Side-chain swaps in a minibinder against citrate lyase holo-[acyl-carrier protein] synthase

The surface covered by the binder ran from the target's extended N-terminal segment, along the helix that follows it, to an arginine-rich patch near the C-terminus. The target was citrate lyase holo-[acyl-carrier protein] synthase from Bacillota, possibly a single domain of it, and the binder had 73 residues. All structures and outcomes here came from calculation, and none was measured.

Target sequence: MEELQVDNKLLKIILDSREARAEKQREILKNFPYTLISFTLNIPGAKKNSDLYSKIHEVGMEAILKSLYDSNKRIYYIKTYNYSTGPEGFISVDMDPLEAKKMMVKLEDMHELGRIFDVDVFDKNHNQINRSMLNLETRKCLICEKEARYCIRNRSHTYEALIERIEEIAHKYFSGKERL

Starting binder: MRISRSGNTISFTFENGNEIIVEFDDGSVRLIVYDVDDDDDDDDDKSQDRSARNLLEDFEENGLEVKIDLYDQ

The two are predicted to dock like this:
Amino acid sequence: MEELQVDNKLLKIILDSREARAEKQREILKNFPYTLISFTLNIPGAKKNSDLYSKIHEVGMEAILKSLYDSNKRIYYIKTYNYSTGPEGFISVDMDPLEAKKMMVKLEDMHELGRIFDVDVFDKNHNQINRSMLNLETRKCLICEKEARYCIRNRSHTYEALIERIEEIAHKYFSGKERL
Amino acid sequence: MRISRSGNTISFTFENGNEIIVEFDDGSVRLIVYDVDDDDDDDDDKSQDRSARNLLEDFEENGLEVKIDLYDQ
Repeated sequence: MEELQVDNKLLKIILDSREARAEKQREILKNFPYTLISFTLNIPGAKKNSDLYSKIHEVGMEAILKSLYDSNKRIYYIKTYNYSTGPEGFISVDMDPLEAKKMMVKLEDMHELGRIFDVDVFDKNHNQINRSMLNLETRKCLICEKEARYCIRNRSHTYEALIERIEEIAHKYFSGKERL
Repeated sequence: MRISRSGNTISFTFENGNEIIVEFDDGSVRLIVYDVDDDDDDDDDKSQDRSARNLLEDFEENGLEVKIDLYDQ
């Protein structure tokens, strides 16, 4: 069985980054009391960023913004960060938060890179809008059609297989764009 | 949060189904983290993240060698 070991410093850094992200979300909502889209990547393991992952996040940000613009939604704030713990994107938008979550789940499901996207939606009070509020299925595994939680708990796939899948999806996407 | 115990193991199960498992071994401890970034997390205070931090810090303060296995997706 393959182990996904991290050292103690890396875990502390990851936990600190999550706390910092939550604080950024609160500060944005204080200044822009609208629906908040908080976009990160679903990257397992210790290496949370790379040139490839930064490009994936840029594509996802563009796709999110295009969906909002095509729906004539007013955007009040856009910010991205490119941390070693992963790229982070924030968009404040004047729309119903349940509508926003439905739009973001559809983007995750339909976009070629969408399985790598992790698009969270918060209302103006910093309450997270979850998939169960929309009667939607839980997030699927990167490799198969089973739930992600099932696959990690049963250790159905190695760390290397998960990373290879992400890179396969990304390289296919970017290779196709070069041909266009 | 649910806490259960079995032999040298303590398991923490969170509302979203994520888990932290603590396995004790002579002079060391293994912290096994199952972490799916799921919409159902408590947004004011990440109960799992707080627990992982507190456990790691407590074990280090008591001189235990801590090994961490992270299983996320």

Each variant was compared with the parent sequence, meaning the best design up to that point.

The first variant combined Glu19→Tyr and Asp38→Trp in the binder. Glu19 had formed a salt bridge with target Arg153, and Asp38 another with target Arg149. Predicted binding was much weaker, and the variant could not be placed reliably on the target. Trading acids for bulky aromatics probably suited this basic patch poorly, though the two swaps could not be separated.

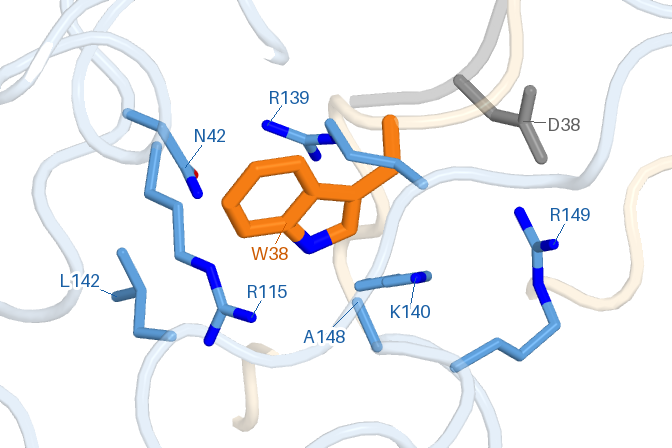
Asp38→Trp, laid onto the parent's pose near target Arg139, Ala148 and Arg149, with the old side chain gray, the new one orange and target residues blue. In every panel, a dashed line is a polar contact in that particular model; the discussion ignores those that don't recur across predictions.

Asp40→Met changed a binder loop residue that had only grazed target Asn130 and Ser132. Predicted binding was essentially unchanged, and the swap was not kept. The methionine lay against target Arg131, Ser132 and Thr138 and made backbone hydrogen bonds to Asn130 and Ser132, so added contact here brought no evident benefit.

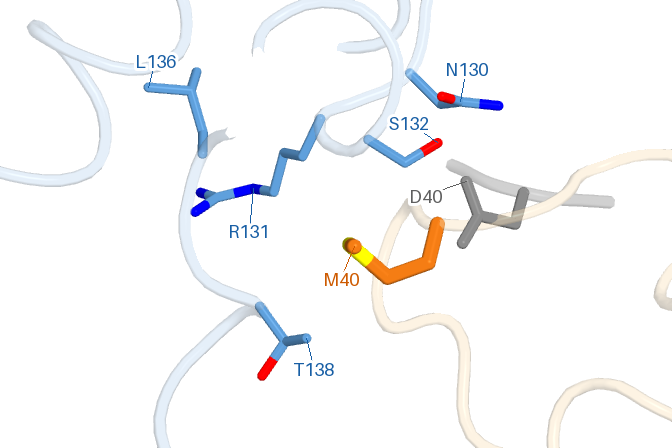
Asp40→Met beside target Asn130, Arg131, Ser132 and Thr138.

Val66→Thr altered the binder's last strand, where valine had made slight contact with target Asn8. The calculation showed no real preference, and valine stayed. The similarly sized threonine was just as peripheral, which may explain the tolerance, although binder Glu60 lost its hydrogen bond to Asn8.

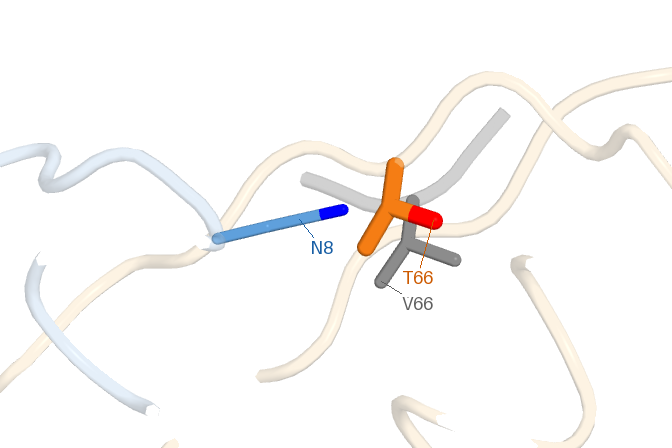
Val66→Thr beside target Asn8.

Asn18→Arg and Tyr34→Phe were made together in the binder. Asn18 had hydrogen-bonded to target Arg149, while Tyr34 had rested on target Ile152 and Arg153 and hydrogen-bonded to Arg155. The pair was strongly disfavored by the calculation, with no dependable bound structure. Either the added positive charge near target arginines or the missing tyrosine hydroxyl could have been responsible.

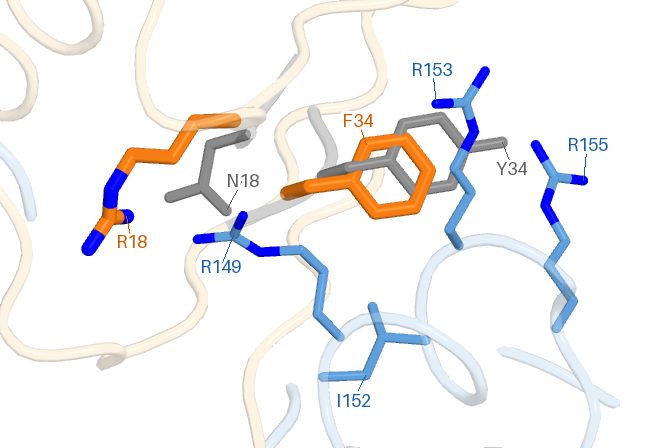
Tyr34→Phe and Asn18→Arg with target Arg149, Ile152, Arg153 and Arg155.

Another variant paired Val36→Tyr with Asp69→Gly. Binder Val36 had sat against target Ala148, Arg149 and Ile152, and binder Asp69 had been close to the like charge of target Glu3. The result was a large predicted loss and an uncertain binding mode. Tyrosine may have been too big for the valine's site, or glycine may have loosened the binder strand that paired with the target.

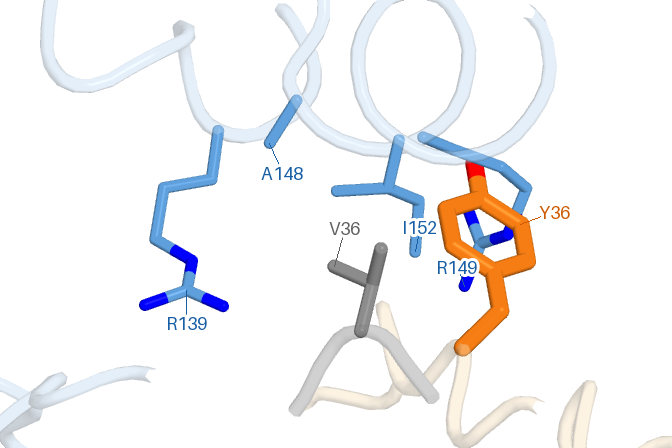
Val36→Tyr, laid onto the parent's pose near target Ala148, Arg149 and Ile152.

Asp49→Asn and Asp72→Gly removed two binder acids. Asp49 had touched target Leu15 and paired with Arg18. Asp72 had touched target Pro44, hydrogen-bonded to the Gly45 backbone and paired with Lys48. Predicted binding was reduced, and no trustworthy complex emerged. The loss of salt bridges was a plausible cause, but the share of each swap was unknown.

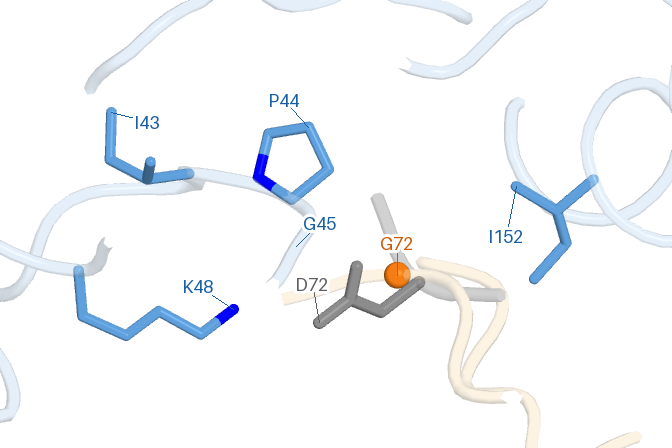
Asp72→Gly, laid onto the parent's pose near target Pro44, Gly45 and Lys48.

Arg30→Asn came with Ala52→Phe. Binder Arg30 had brushed target Glu3 and Gln5, and Ala52, on the binder's helix, had only just reached target Leu15. This variant was disfavored by the calculation and had no well-defined placement. A rigid ring may have fitted badly between the two helices, or the charge of Arg30 may have been missed near Glu3.

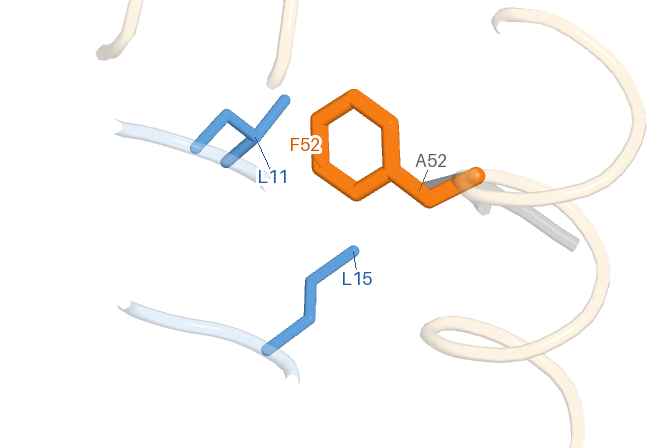
Ala52→Phe near target Leu11 and Leu15.

Ile68→Ala and Asp69→Phe changed neighbors in the binder's last strand. Ile68 had made a backbone hydrogen bond with target Val6 and side-chain contact with Val6, Asn8 and Leu11, while Asp69 had sat near target Glu3. Predicted binding was improved, and this variant became the parent sequence. Ala68 kept the backbone bond but gave up the packing, and Phe69 lay across target Glu3, Leu4 and Gln5. Elsewhere, binder Asn16 and Asn18 lost their hydrogen bonds to target Arg149. Replacing a repelled acid with a broad aromatic face may have helped, but this comparison could credit neither swap alone.

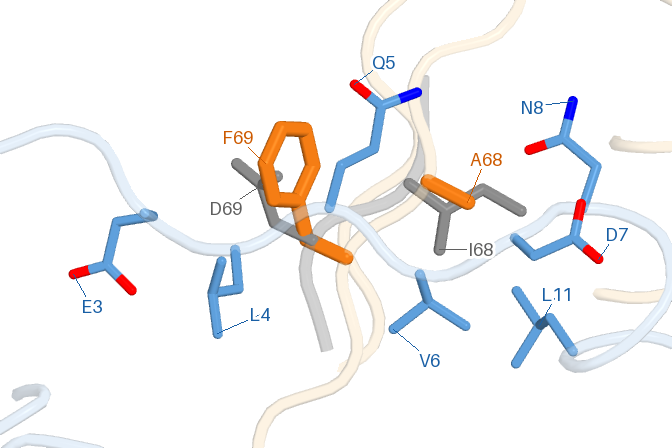
Ile68→Ala and Asp69→Phe along target Glu3, Leu4, Gln5, Val6, Asn8 and Leu11.

Asp35→Glu lengthened a binder acid that had formed a salt bridge with target Arg18. Predicted binding was weaker. The bridge survived, but binder Tyr34 slipped off target Arg153, and binder Asp37 came close to target Asp118 and Asp120 as binder Asp38 moved away from Asp118. The extra methylene may have shifted the adjoining loop, though these mixed changes gave no clear explanation.

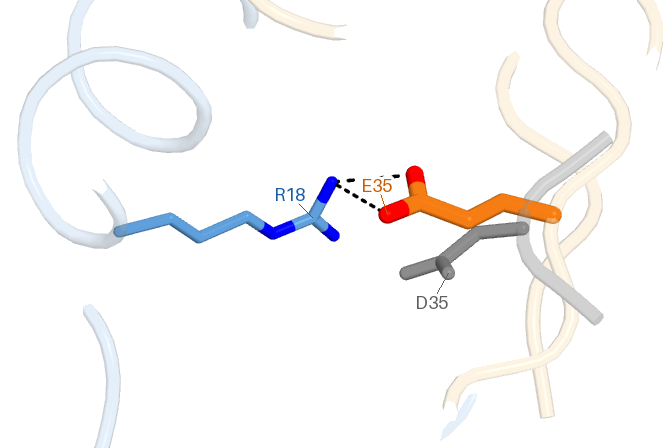
Asp35→Glu beside target Arg18.

Phe69→Leu replaced the binder ring that had covered target Glu3, Leu4 and Gln5. A large predicted loss followed. Leucine reached only Gln5, and the return of the binder's hydrogen bonds to target Arg149 did not compensate. Hydrophobicity alone seemed insufficient here, probably because a flat ring could cover more of the extended target segment.

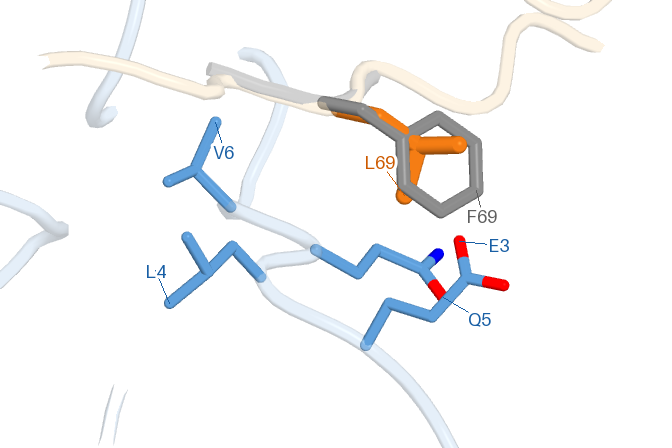
Phe69→Leu beside target Glu3, Leu4, Gln5 and Val6.

Tyr71→Glu changed a binder residue that had leaned on target Arg155 and hydrogen-bonded to it. The calculation strongly disfavored the swap and gave no reliable bound arrangement. Glutamate could in principle have paired with the arginine, but it lacked the ring's packing surface and may have been repelled by nearby target Glu3.

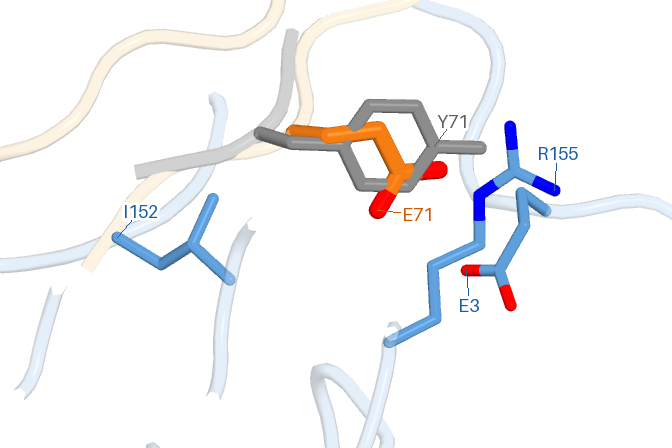
Tyr71→Glu among target Glu3, Ile152 and Arg155.

Asp40→Asn was combined with Ala68→Trp. In the parent sequence, binder Asp40 had skimmed target Gln128, and binder Ala68 had bonded through its backbone to target Val6. Predicted binding was sharply reduced, and the complex was poorly defined. Since position 40 had tolerated methionine, crowding of the paired strands by tryptophan was the likelier cause, though it was not tested alone.

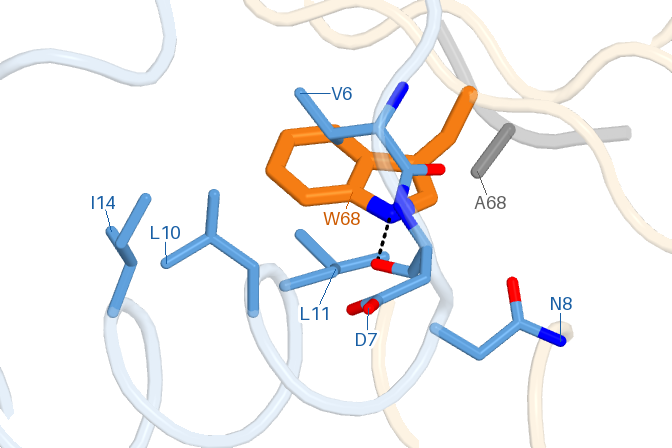
Ala68→Trp near target Val6, Asn8, Leu11 and Ile14.

Ala52→Ile enlarged the binder helix residue that had scarcely reached target Leu15. This gave a predicted gain, and the variant became the parent sequence, with Ala68 and Phe69 retained. Isoleucine packed against both Leu11 and Leu15 of the target. A branched aliphatic side chain apparently filled the space beside these leucines well enough to outweigh the loss of a salt bridge between binder Arg50 and target Glu19.

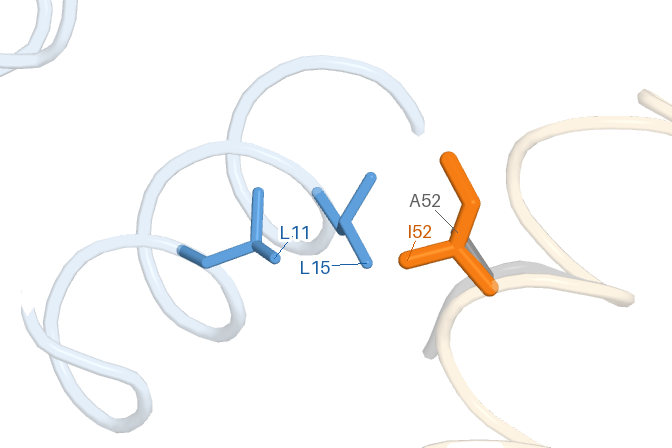
Ala52→Ile beside target Leu11 and Leu15.

Asp42→Leu altered a binder loop residue in marginal contact with target Phe122, His126 and Gln128. Predicted binding stayed about level, and the parent sequence stood. Leucine settled against Phe122 and His126, but as at position 40, more hydrophobic contact from this loop made little difference.

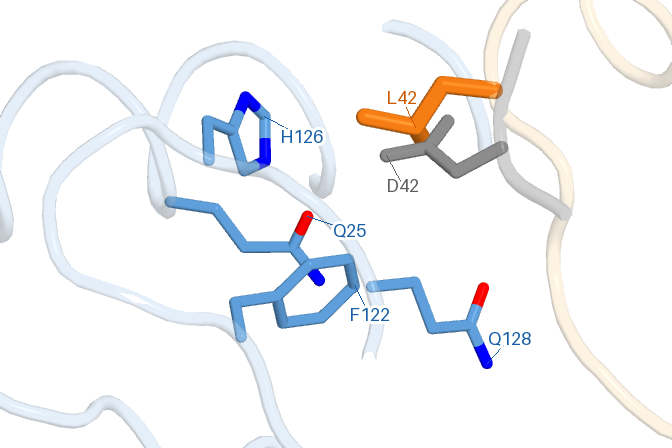
Asp42→Leu near target Phe122, His126 and Gln128.

Leu70→Phe changed a binder residue whose backbone had hydrogen-bonded with that of target Leu4. The outcome was a predicted loss. The ring reached target Val6 and Leu11 and the backbone bond remained, but binder Leu56 lost contact with target Asn8, and binder Gln73 with target Ala148. The larger side chain may have gained its contacts by nudging other parts of the interface apart.

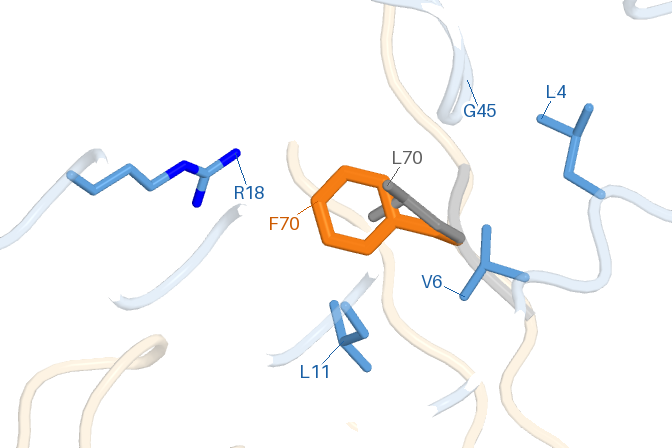
Leu70→Phe near target Leu4, Val6 and Leu11.

Ala68→His was a single swap at the binder position whose backbone paired with target Val6. Predicted binding was far weaker, with no credible placement of the binder. Taken with the tryptophan variant, this suggested little room for a ring here, although isoleucine had been accommodated in the starting design.

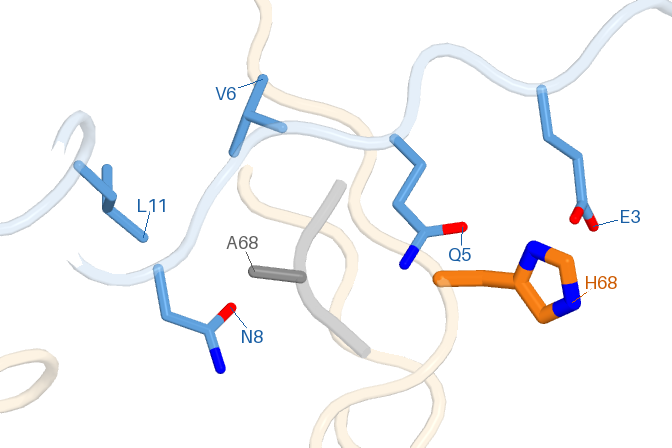
Ala68→His, laid onto the parent's pose near target Val6, Asn8 and Leu11.

Phe69→Leu was tried again, now in the parent sequence carrying Ile52, where the ring still spanned target Glu3, Leu4 and Gln5. Predicted binding was reduced, though less severely than before. Leucine touched Glu3 and Gln5 but missed Leu4, again consistent with a need for the ring's wider coverage.

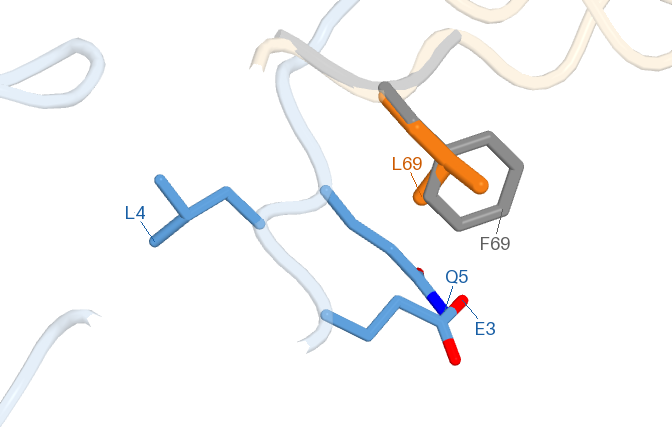
Phe69→Leu beside target Glu3, Leu4 and Gln5.

Arg30→Lys was paired with Ile52→Tyr. Binder Arg30 had by now formed a salt bridge with target Glu3, and binder Ile52 had packed on target Leu11 and Leu15. The combination produced a large predicted loss. Lysine found no lasting partner, tyrosine still touched both leucines, and binder Tyr71 lost its hydrogen bond to target Arg155. The missing bridge or the added bulk could have been at fault. Both aromatic swaps at position 52 had come with a change at position 30, so the two effects remained entangled.

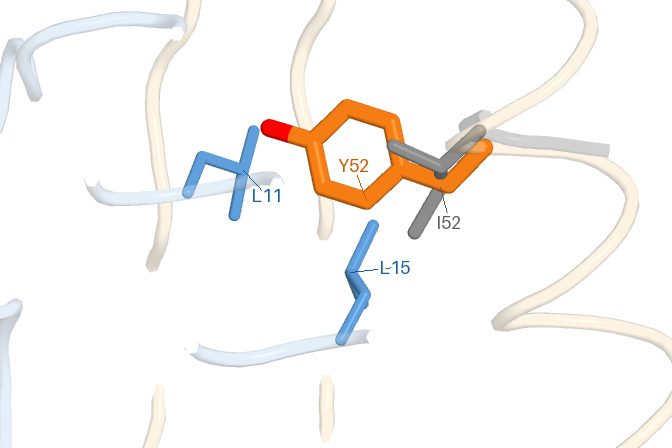
Ile52→Tyr beside target Leu11 and Leu15.

The best design overall carried Ala52→Ile, Ile68→Ala and Asp69→Phe. Its predicted binding was much stronger than that of the starting binder, and its interface was modelled with confidence.

Final binder: MRISRSGNTISFTFENGNEIIVEFDDGSVRLIVYDVDDDDDDDDDKSQDRSIRNLLEDFEENGLEVKAFLYDQ

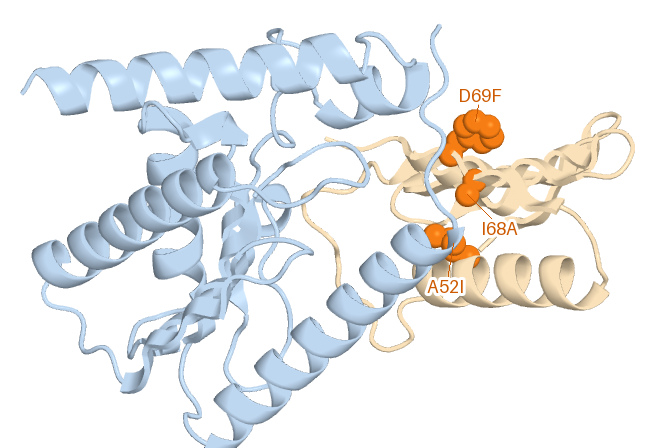
The final complex, with the target pale blue, the binder pale orange and the side chains that differ from the start shown as orange spheres.

The predictions favored a binder strand paired with the target's N-terminal segment, through backbone bonds from binder positions 68 and 70 to target Val6 and Leu4. Along it they preferred a small residue at 68, phenylalanine over leucine at 69, leucine over phenylalanine at 70, and tyrosine over glutamate at 71, facing target Arg155. On the binder's helix they favored isoleucine at 52, against target Leu11 and Leu15.

Polar and charged contacts surrounded this core. Binder Asp35 and Asp49 paired with target Arg18, binder Glu19 with target Arg153, binder Asp72 with target Lys48, and binder Arg30 with target Glu3, while binder Tyr34, Val36 and Gln73 gathered around target Ile152. Of these, only position 35 was changed alone, and the calculation preferred the shorter acid. The evidence for keeping the others came from paired swaps or, for Gln73, from modelled contacts only.

The predictions argued against rings at binder positions 68 and 70 and, less certainly, against aromatics at 36 and 52 or the removal of acids that faced the target's basic residues. They showed no gain from hydrophobic side chains at loop positions 40 and 42, or from threonine at 66.